Biochemist: An arginine on one of the target's strands lies among aromatic and aliphatic side chains, at the site where this nanobody is modelled. The target is an inositol monophosphatase from Pseudomonadota, possibly just one domain.

Target: MSTTGSQPSQSSEPTQLLHLVFGGELTSLEGITFRDLSKLDIVGIFPDYASAAMAWKAKAQQTVDSALTRYFIVHLHKLLQP

Starting nanobody, numbered sequentially: QVQLQESGGGLVQPGGSLRLSCAASGSIFSFDRVGWYRQVPGKERELVATIYSGGGTYFADSARGRFTISRGNAKNTVYLQMNNLKPEDTAVYYCWSLGDPESPEPTWGQGTQVTVSS

Modelled complex:
């Protein structure tokens, strides 16, 4: 990302590497079957792993009282290649 | 890569106490939570207690008020303190962990037997 500073030779923006963060209540922590797909929490799509990881960590900490709730990071950029 | 080793199981009378330990080895890239399941032969595994990387804890109803879960500081160890044990607590206790958010598979220890009998 270009800043307001004086760096005229900087020519590229960071590559967007889309990451999906989502979660919900699983039927078991041994798998990835959700109890109710209509209640999935789609947290968002983020432009890099660092921002996705921050969102993931916040959601995981917010849901510690729900033993079977788990959040994931999916690397969409690996699936949506030009 | 991550390996979990339980210890501290044994035979105890009703009302007694045991402290289980779970030592992690290998690399843990980012763990979501670590905790304890137990299994009685012929039944499905039952979640007992969990501690999250941020320090939050969860207890099953059967354990709440009697068990506590904590982390050792520099040892990469998780403890389950079990007090006022009952015959219904007899089971194999497994340490387990969930790793980073990209990998769905839990890691399991080999289990340690806890027997509560009069």
């Amino acid at each position: 990302m270009s800043t307001t500073g004086s760096q005229p030779s900087q020519s590229s923006e960071p590559t967007q590497l889309l990451h999906l963060v989502f979660g919900g209540e699983l039927t078991s922590l041994e798998g990835i079957t959700f109890r109710d797909l209509s209640k999935l929490d789609i947290v968002g799509i983020f432009p890099d792993y660092a921002s996705a990881a921050m969102a993931w960590k916040a959601k995981a900490q917010q849901t510690v009282d729900s033993a079977l709730t788990r959040y994931f990071i999916v690397h969409l950029h690996k699936l949506l290649q030009p | 890569q991550v390996q979990l080793q339980e210890s501290g199981g044994g035979l105890v009378q009703p009302g007694g106490s045991l402290r289980l330990s779970c030592a992690a080895s290998g690399s843990i890239f980012s763990f979501d939570r670590v905790g304890w399941y137990r299994q009685v032969p012929g039944k499905e595994r039952e979640l007992v207690a969990t501690i999250y990387s941020g320090g939050g804890t969860y207890f099953a109803d059967s354990a709440r008020g009697r068990f506590t879960i904590s982390r050792g500081n520099a040892k990469n160890t998780v403890y389950l303190q079990m007090n006022n044990l009952k015959p219904e607590d007899t089971a194999v206790y497994y340490c387990w962990s969930l790793g980073d958010p990209e990998s769905p598979e839990p890691t399991w220890g080999q289990g340690t037997q806890v027997t509560v009998s009069s």

Structural biologist: That is the target's Arg70, which the binder's CDR3 runs alongside. Every structure here, and every verdict on binding, is computed rather than measured. Each variant is compared with the template, the best design so far.

Biochemist: Do G54P, G99F, P101I and S103A together help or hurt binding?

Structural biologist: They are predicted to hurt badly. In the template, the binder's Pro101 in CDR3 nestles against the target's Trp56, Phe72 and Ile73, and the Ser103 backbone hydrogen-bonds to target Arg70. Both glycines only graze the target. The variant has no reliable placement, and no single replacement can be blamed.

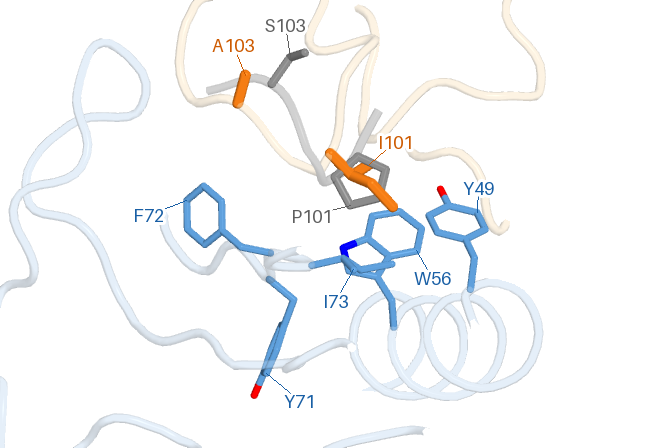
P101I and S103A near target Trp56, Phe72 and Ile73, with old side chains gray, new ones orange and target residues blue. Each close-up shows one of several predicted models, with close polar atoms joined by dashes; the text goes by what most predictions agree on, which may be fewer bonds.

Biochemist: Can I order L98G without losing binding?

Structural biologist: No, predicted binding drops. Leu98 in CDR3 rests on the target's Leu29 and Arg70. Glycine probably removes that nonpolar support and loosens the loop, and the binding position becomes uncertain.

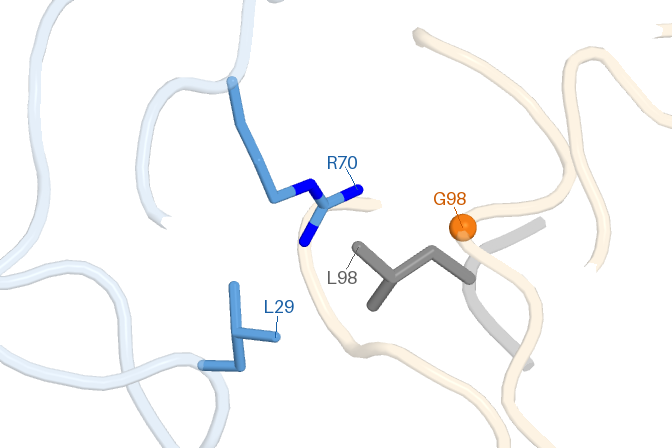
L98G beside target Leu29 and Arg70.

Biochemist: How would you classify E102K?

Structural biologist: As affinity-reducing, by prediction. Glu102 in CDR3 hydrogen-bonds to the target's Tyr49 and His75. Lysine only leans on His75, and the binder's Pro101 loses touch with target Phe72. This spot seems to suit a hydrogen-bond acceptor, which lysine's charged tip is not.

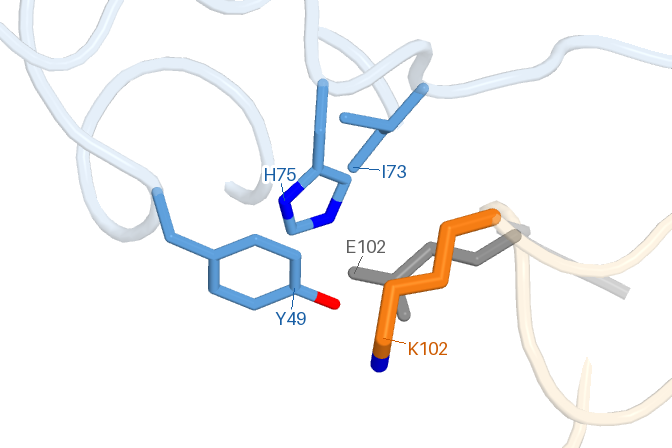
E102K beside target Tyr49 and His75.

Biochemist: After R33Y, does binding go down?

Structural biologist: Yes, steeply in the prediction. Arg33 in CDR1 hydrogen-bonds to the target backbone at Ala67 and Thr69. Tyrosine presumably cannot reproduce those bonds, and no convincing complex emerges.

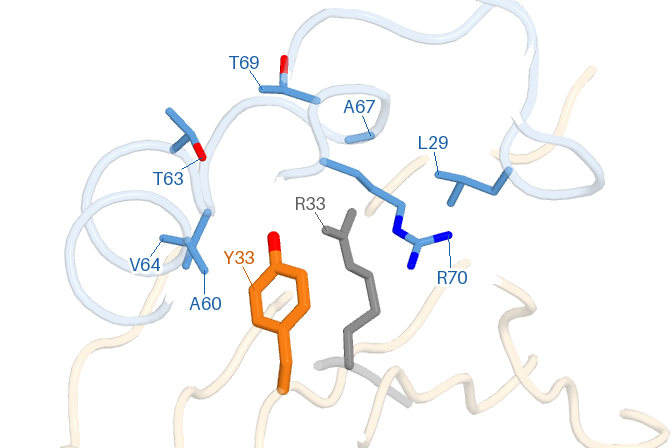
R33Y near target Ala67, Thr69 and Arg70.

Biochemist: Do D32V, Y58V, E102T and P106N weaken or strengthen the grip?

Structural biologist: They weaken the predicted grip greatly. The binder's Asp32, Tyr58 and Pro106 normally touch the target's Trp56, Ala67 and Glu30, respectively. Threonine may be too short for Glu102's hydrogen bonds, but without a trustworthy arrangement the causes stay entangled.

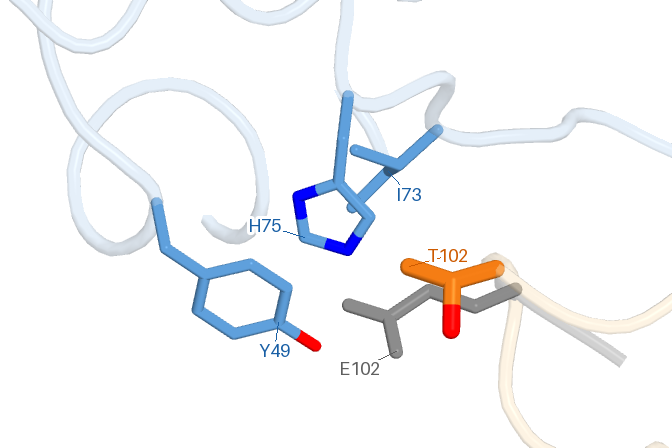
E102T near target Tyr49 and His75.

Biochemist: Does R33K help or hurt?

Structural biologist: It is predicted to hurt severely. Lysine keeps the charge, yet the binder finds no dependable position. Since tyrosine also fails, I infer that the backbone at target Ala67 and Thr69 needs arginine's reach and its flat array of donors.

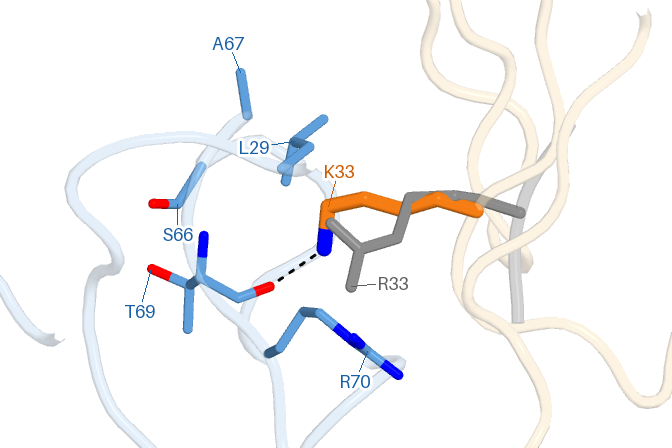
R33K near target Ala67, Thr69 and Arg70.

Biochemist: Can I safely order D32A, Y52L, G54E and S103G together?

Structural biologist: No, expect a large loss of binding. The replacements remove the binder's acid beside target Trp56 and its CDR2 ring on target Val64, while changing backbone freedom at two other positions. The complex is too uncertain to say which matters.

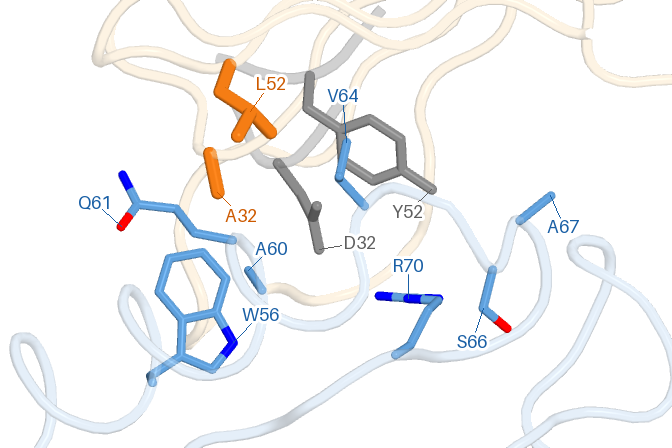
Y52L and D32A near target Trp56, Val64 and Arg70.

Biochemist: Which class does Y52S fall into?

Structural biologist: Predicted affinity-reducing. The binder's Tyr52 covers target Val64, whereas serine hardly reaches it. Farther off, the binder's Pro101 and Pro106 lose their contacts with target Phe72 and Glu30, so a ring here may help seat the whole nanobody.

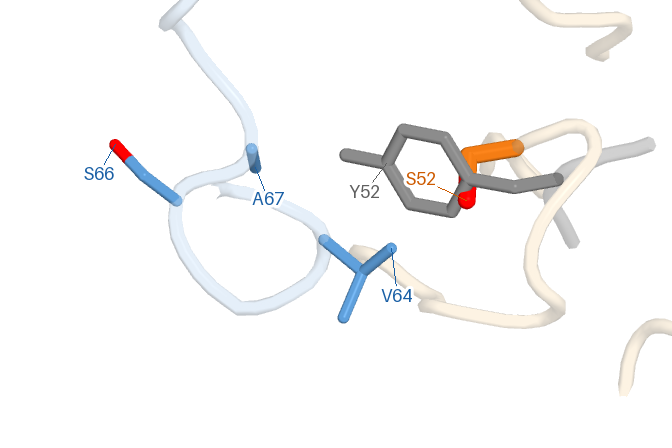
Y52S beside target Val64 and Ala67.

Biochemist: Does binding fall with D32Q?

Structural biologist: Yes, computed binding falls. Asp32 in CDR1 lies against target Trp56, and with glutamine the placement is doubtful. Target Arg70 is nearby, so losing the negative charge may be the cost.

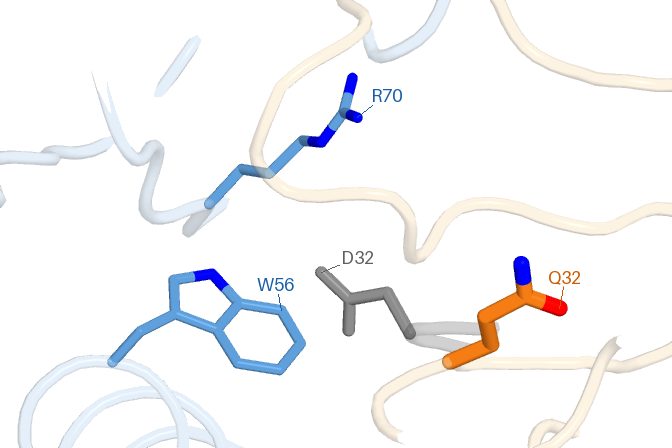
D32Q near target Trp56 and Arg70.

Biochemist: What do L98A, G99W, E102K and P104R do to the grip?

Structural biologist: They weaken it sharply in the prediction, leaving no credible complex. E102K is already unfavorable alone. Here the binder's Leu98 also shrinks, Gly99 gains bulk, and Pro104, which sits on target Ile32, becomes a positive charge near target Arg70. Any could contribute.

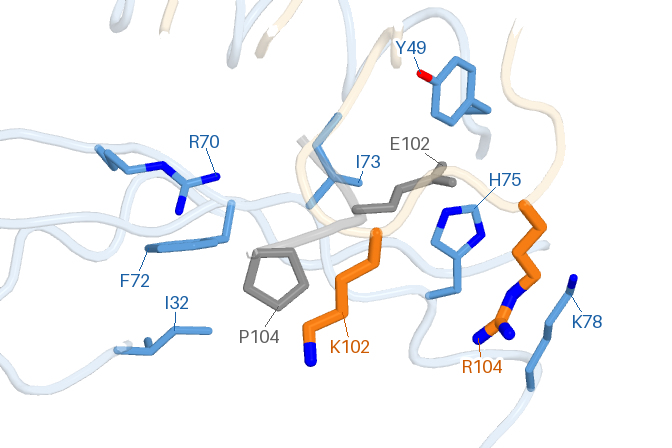
E102K and P104R near target Ile32, Tyr49, Arg70 and His75.

Biochemist: Do D32S, Y58V, P101L and P104D help or hurt?

Structural biologist: They hurt predicted binding heavily. Two CDR3 prolines that lie on nonpolar target surface disappear, along with the binder's Asp32 charge and Tyr58 ring. The loop may lose its shape, but no firm structure shows that.

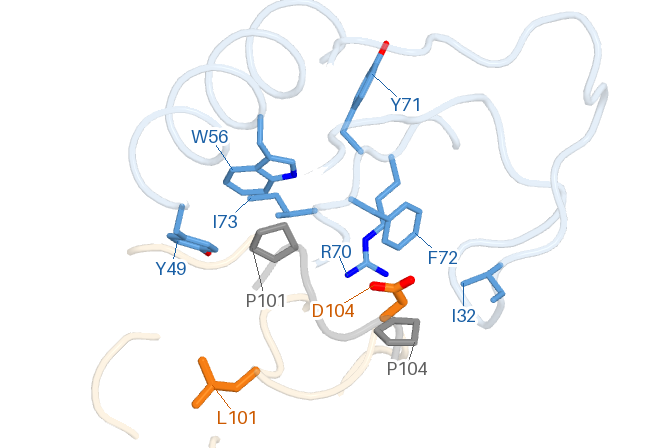
P101L and P104D, laid onto the template's pose, near target Ile32, Trp56, Arg70 and Phe72.

Biochemist: Can I order D32E, S53R, P104I and E105S without losing binding?

Structural biologist: Yes, binding is expected to improve, and this becomes the template. The binder's Glu32 stays on target Trp56 and adds a salt bridge to Arg70, plausibly through its longer reach. Binder Ile104 keeps the backbone bond to Arg70 and covers target Gly31 as well as Ile32. The binder's Arg53 and Ser105 make no consistent contact, and its Glu102 loses the bond to target His75. The credit belongs to the set.

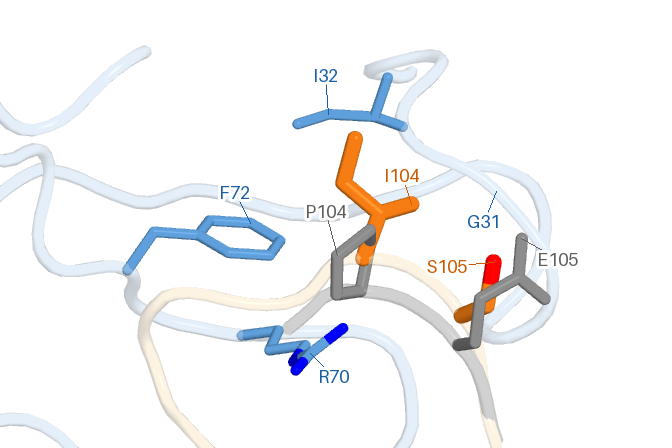
P104I and E105S near target Gly31, Ile32 and Arg70.

Biochemist: How does D100G classify?

Structural biologist: As affinity-enhancing in the prediction, so it joins the template. This CDR3 position bonds to target Arg70 through its backbone, which glycine preserves, and the binder's Glu102 regains its bond to target His75. Perhaps the extra flexibility lets the loop settle.

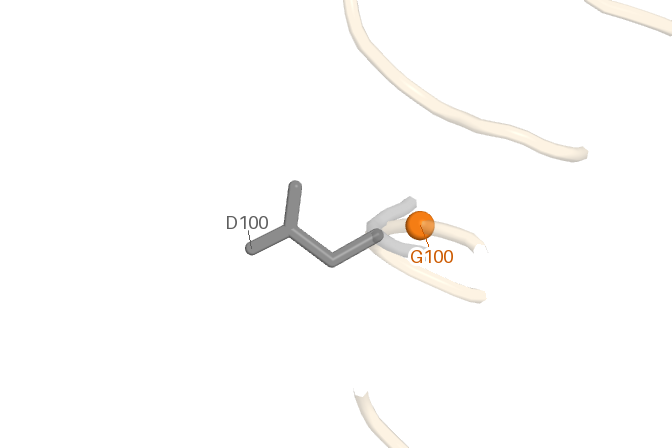
D100G, with no target residue close enough to be drawn.

Biochemist: Does binding go down with F29S, Y52H, G56L and S103Y?

Structural biologist: No, predicted binding rises, and all four carry forward. In CDR2, Leu56 reaches the target's Gln61 and Val64, where glycine made no lasting contact. His52 keeps a ring on Val64, and Tyr58 now also touches target Asp65. The binder's Tyr103 retains the backbone bond to target Arg70, its Ser29 stays clear, and its Glu32 loses packing against Arg70 but keeps the salt bridge. Broader CDR2 coverage is a plausible cause, though not isolated.

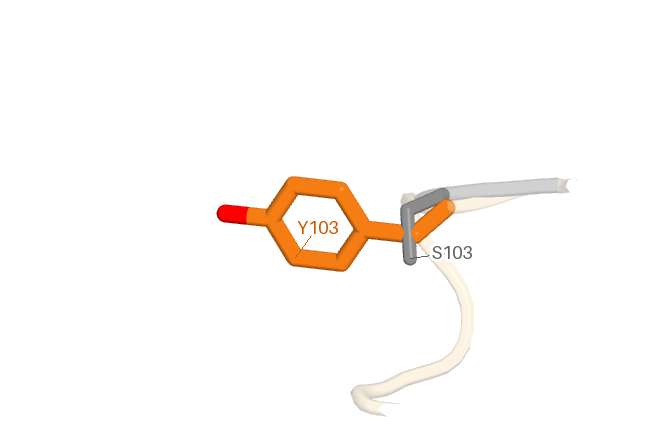
S103Y, with no target residue close enough to be drawn.

Biochemist: Do E32I, R53Y, P101I and Y103F strengthen or weaken the grip?

Structural biologist: The predicted grip is far weaker, with no reliable docking. The binder's Glu32, Pro101 and, in this template, Arg53 all touch target Trp56, so three of its partners change at once. Isoleucine also cannot form the salt bridge to target Arg70. Their separate shares are unknown.

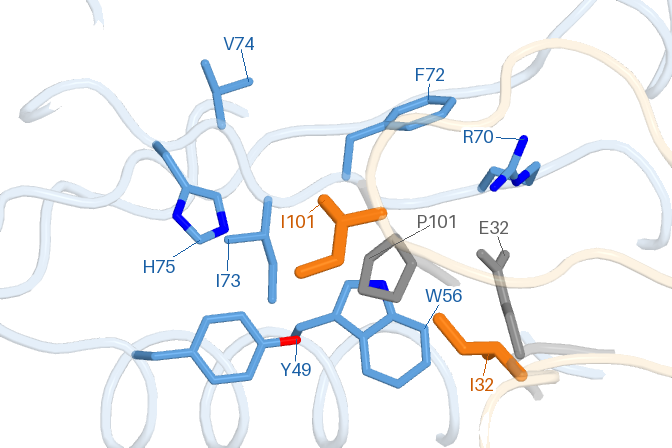
P101I and E32I, laid onto the template's pose, near target Trp56, Arg70, Phe72 and Ile73.

Biochemist: Do L56Y, Y58S, Y103G and P106E help or hurt?

Structural biologist: They are predicted to hurt greatly. The binder's Tyr56 keeps target Val64 but misses Gln61, and its Ser58 gives up target Asp65 and Ala67, only brushing Val64. Binder Glu106 approaches target Glu30, probably causing repulsion. At target Arg70, Gly103 keeps its backbone bond and Glu32 regains packing, but Ile104 loses its bond. Several losses may add up.

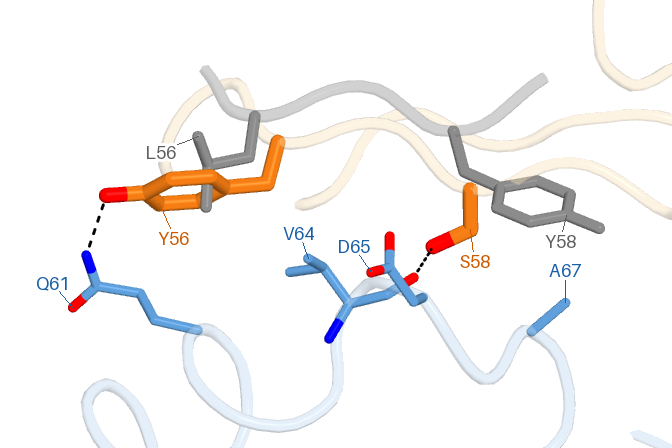
L56Y and Y58S near target Gln61, Val64, Asp65 and Ala67.

Biochemist: Can I order Y58F without losing binding?

Structural biologist: Yes, predicted binding holds about steady, and the template keeps tyrosine. Phenylalanine rests on the same target residues, Asp65 and Ala67, suggesting that the hydroxyl adds little.

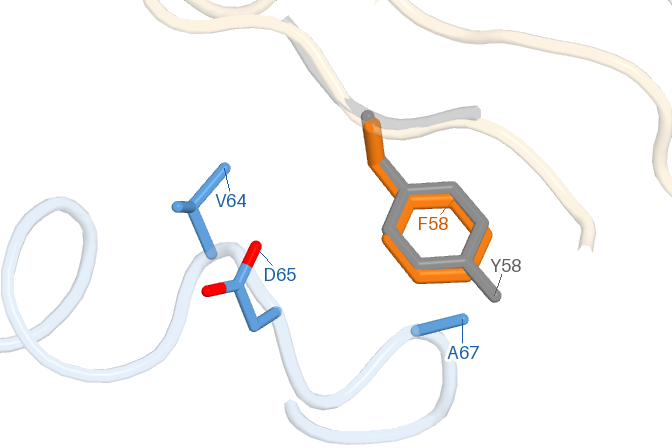
Y58F beside target Val64, Asp65 and Ala67.

Biochemist: Which design comes out best?

Structural biologist: The one carrying F29S, D32E, Y52H, S53R, G56L, D100G, S103Y, P104I and E105S. Its modelled interface is confident, and its predicted binding is far better than the starting design's.

Final nanobody: QVQLQESGGGLVQPGGSLRLSCAASGSISSFERVGWYRQVPGKERELVATIHRGGLTYFADSARGRFTISRGNAKNTVYLQMNNLKPEDTAVYYCWSLGGPEYISPTWGQGTQVTVSS

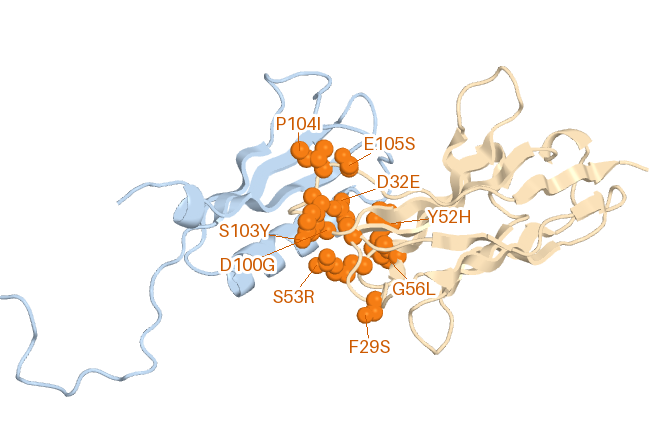
The final complex, with the target pale blue, the binder pale orange and the changed side chains as orange spheres.

Biochemist: So what does this target want from a binder?

Structural biologist: The predictions favor surrounding its Arg70 with backbone hydrogen bonds from binder positions 100, 103 and 104, a salt bridge from Glu32, and packing from Leu98. Glycine suits position 100. They favor Arg33 for the target backbone at Ala67 and Thr69, and an acceptor such as Glu102 for target Tyr49.

Around that polar core, they favor rings at binder positions 52 and 58, with Leu56, covering the target from Gln61 to Ala67. They also favor Ile104 on target Ile32 and Pro101 on target Trp56, Phe72 and Ile73, although the evidence for positions 56, 101 and 104 comes from grouped replacements.

They argue against replacing binder Arg33, even with lysine, stripping the side chain at 98, shrinking 52 to serine, neutralizing 32 or making 102 positive. More tentatively, they disfavor an acid at 106, facing the target's Glu30.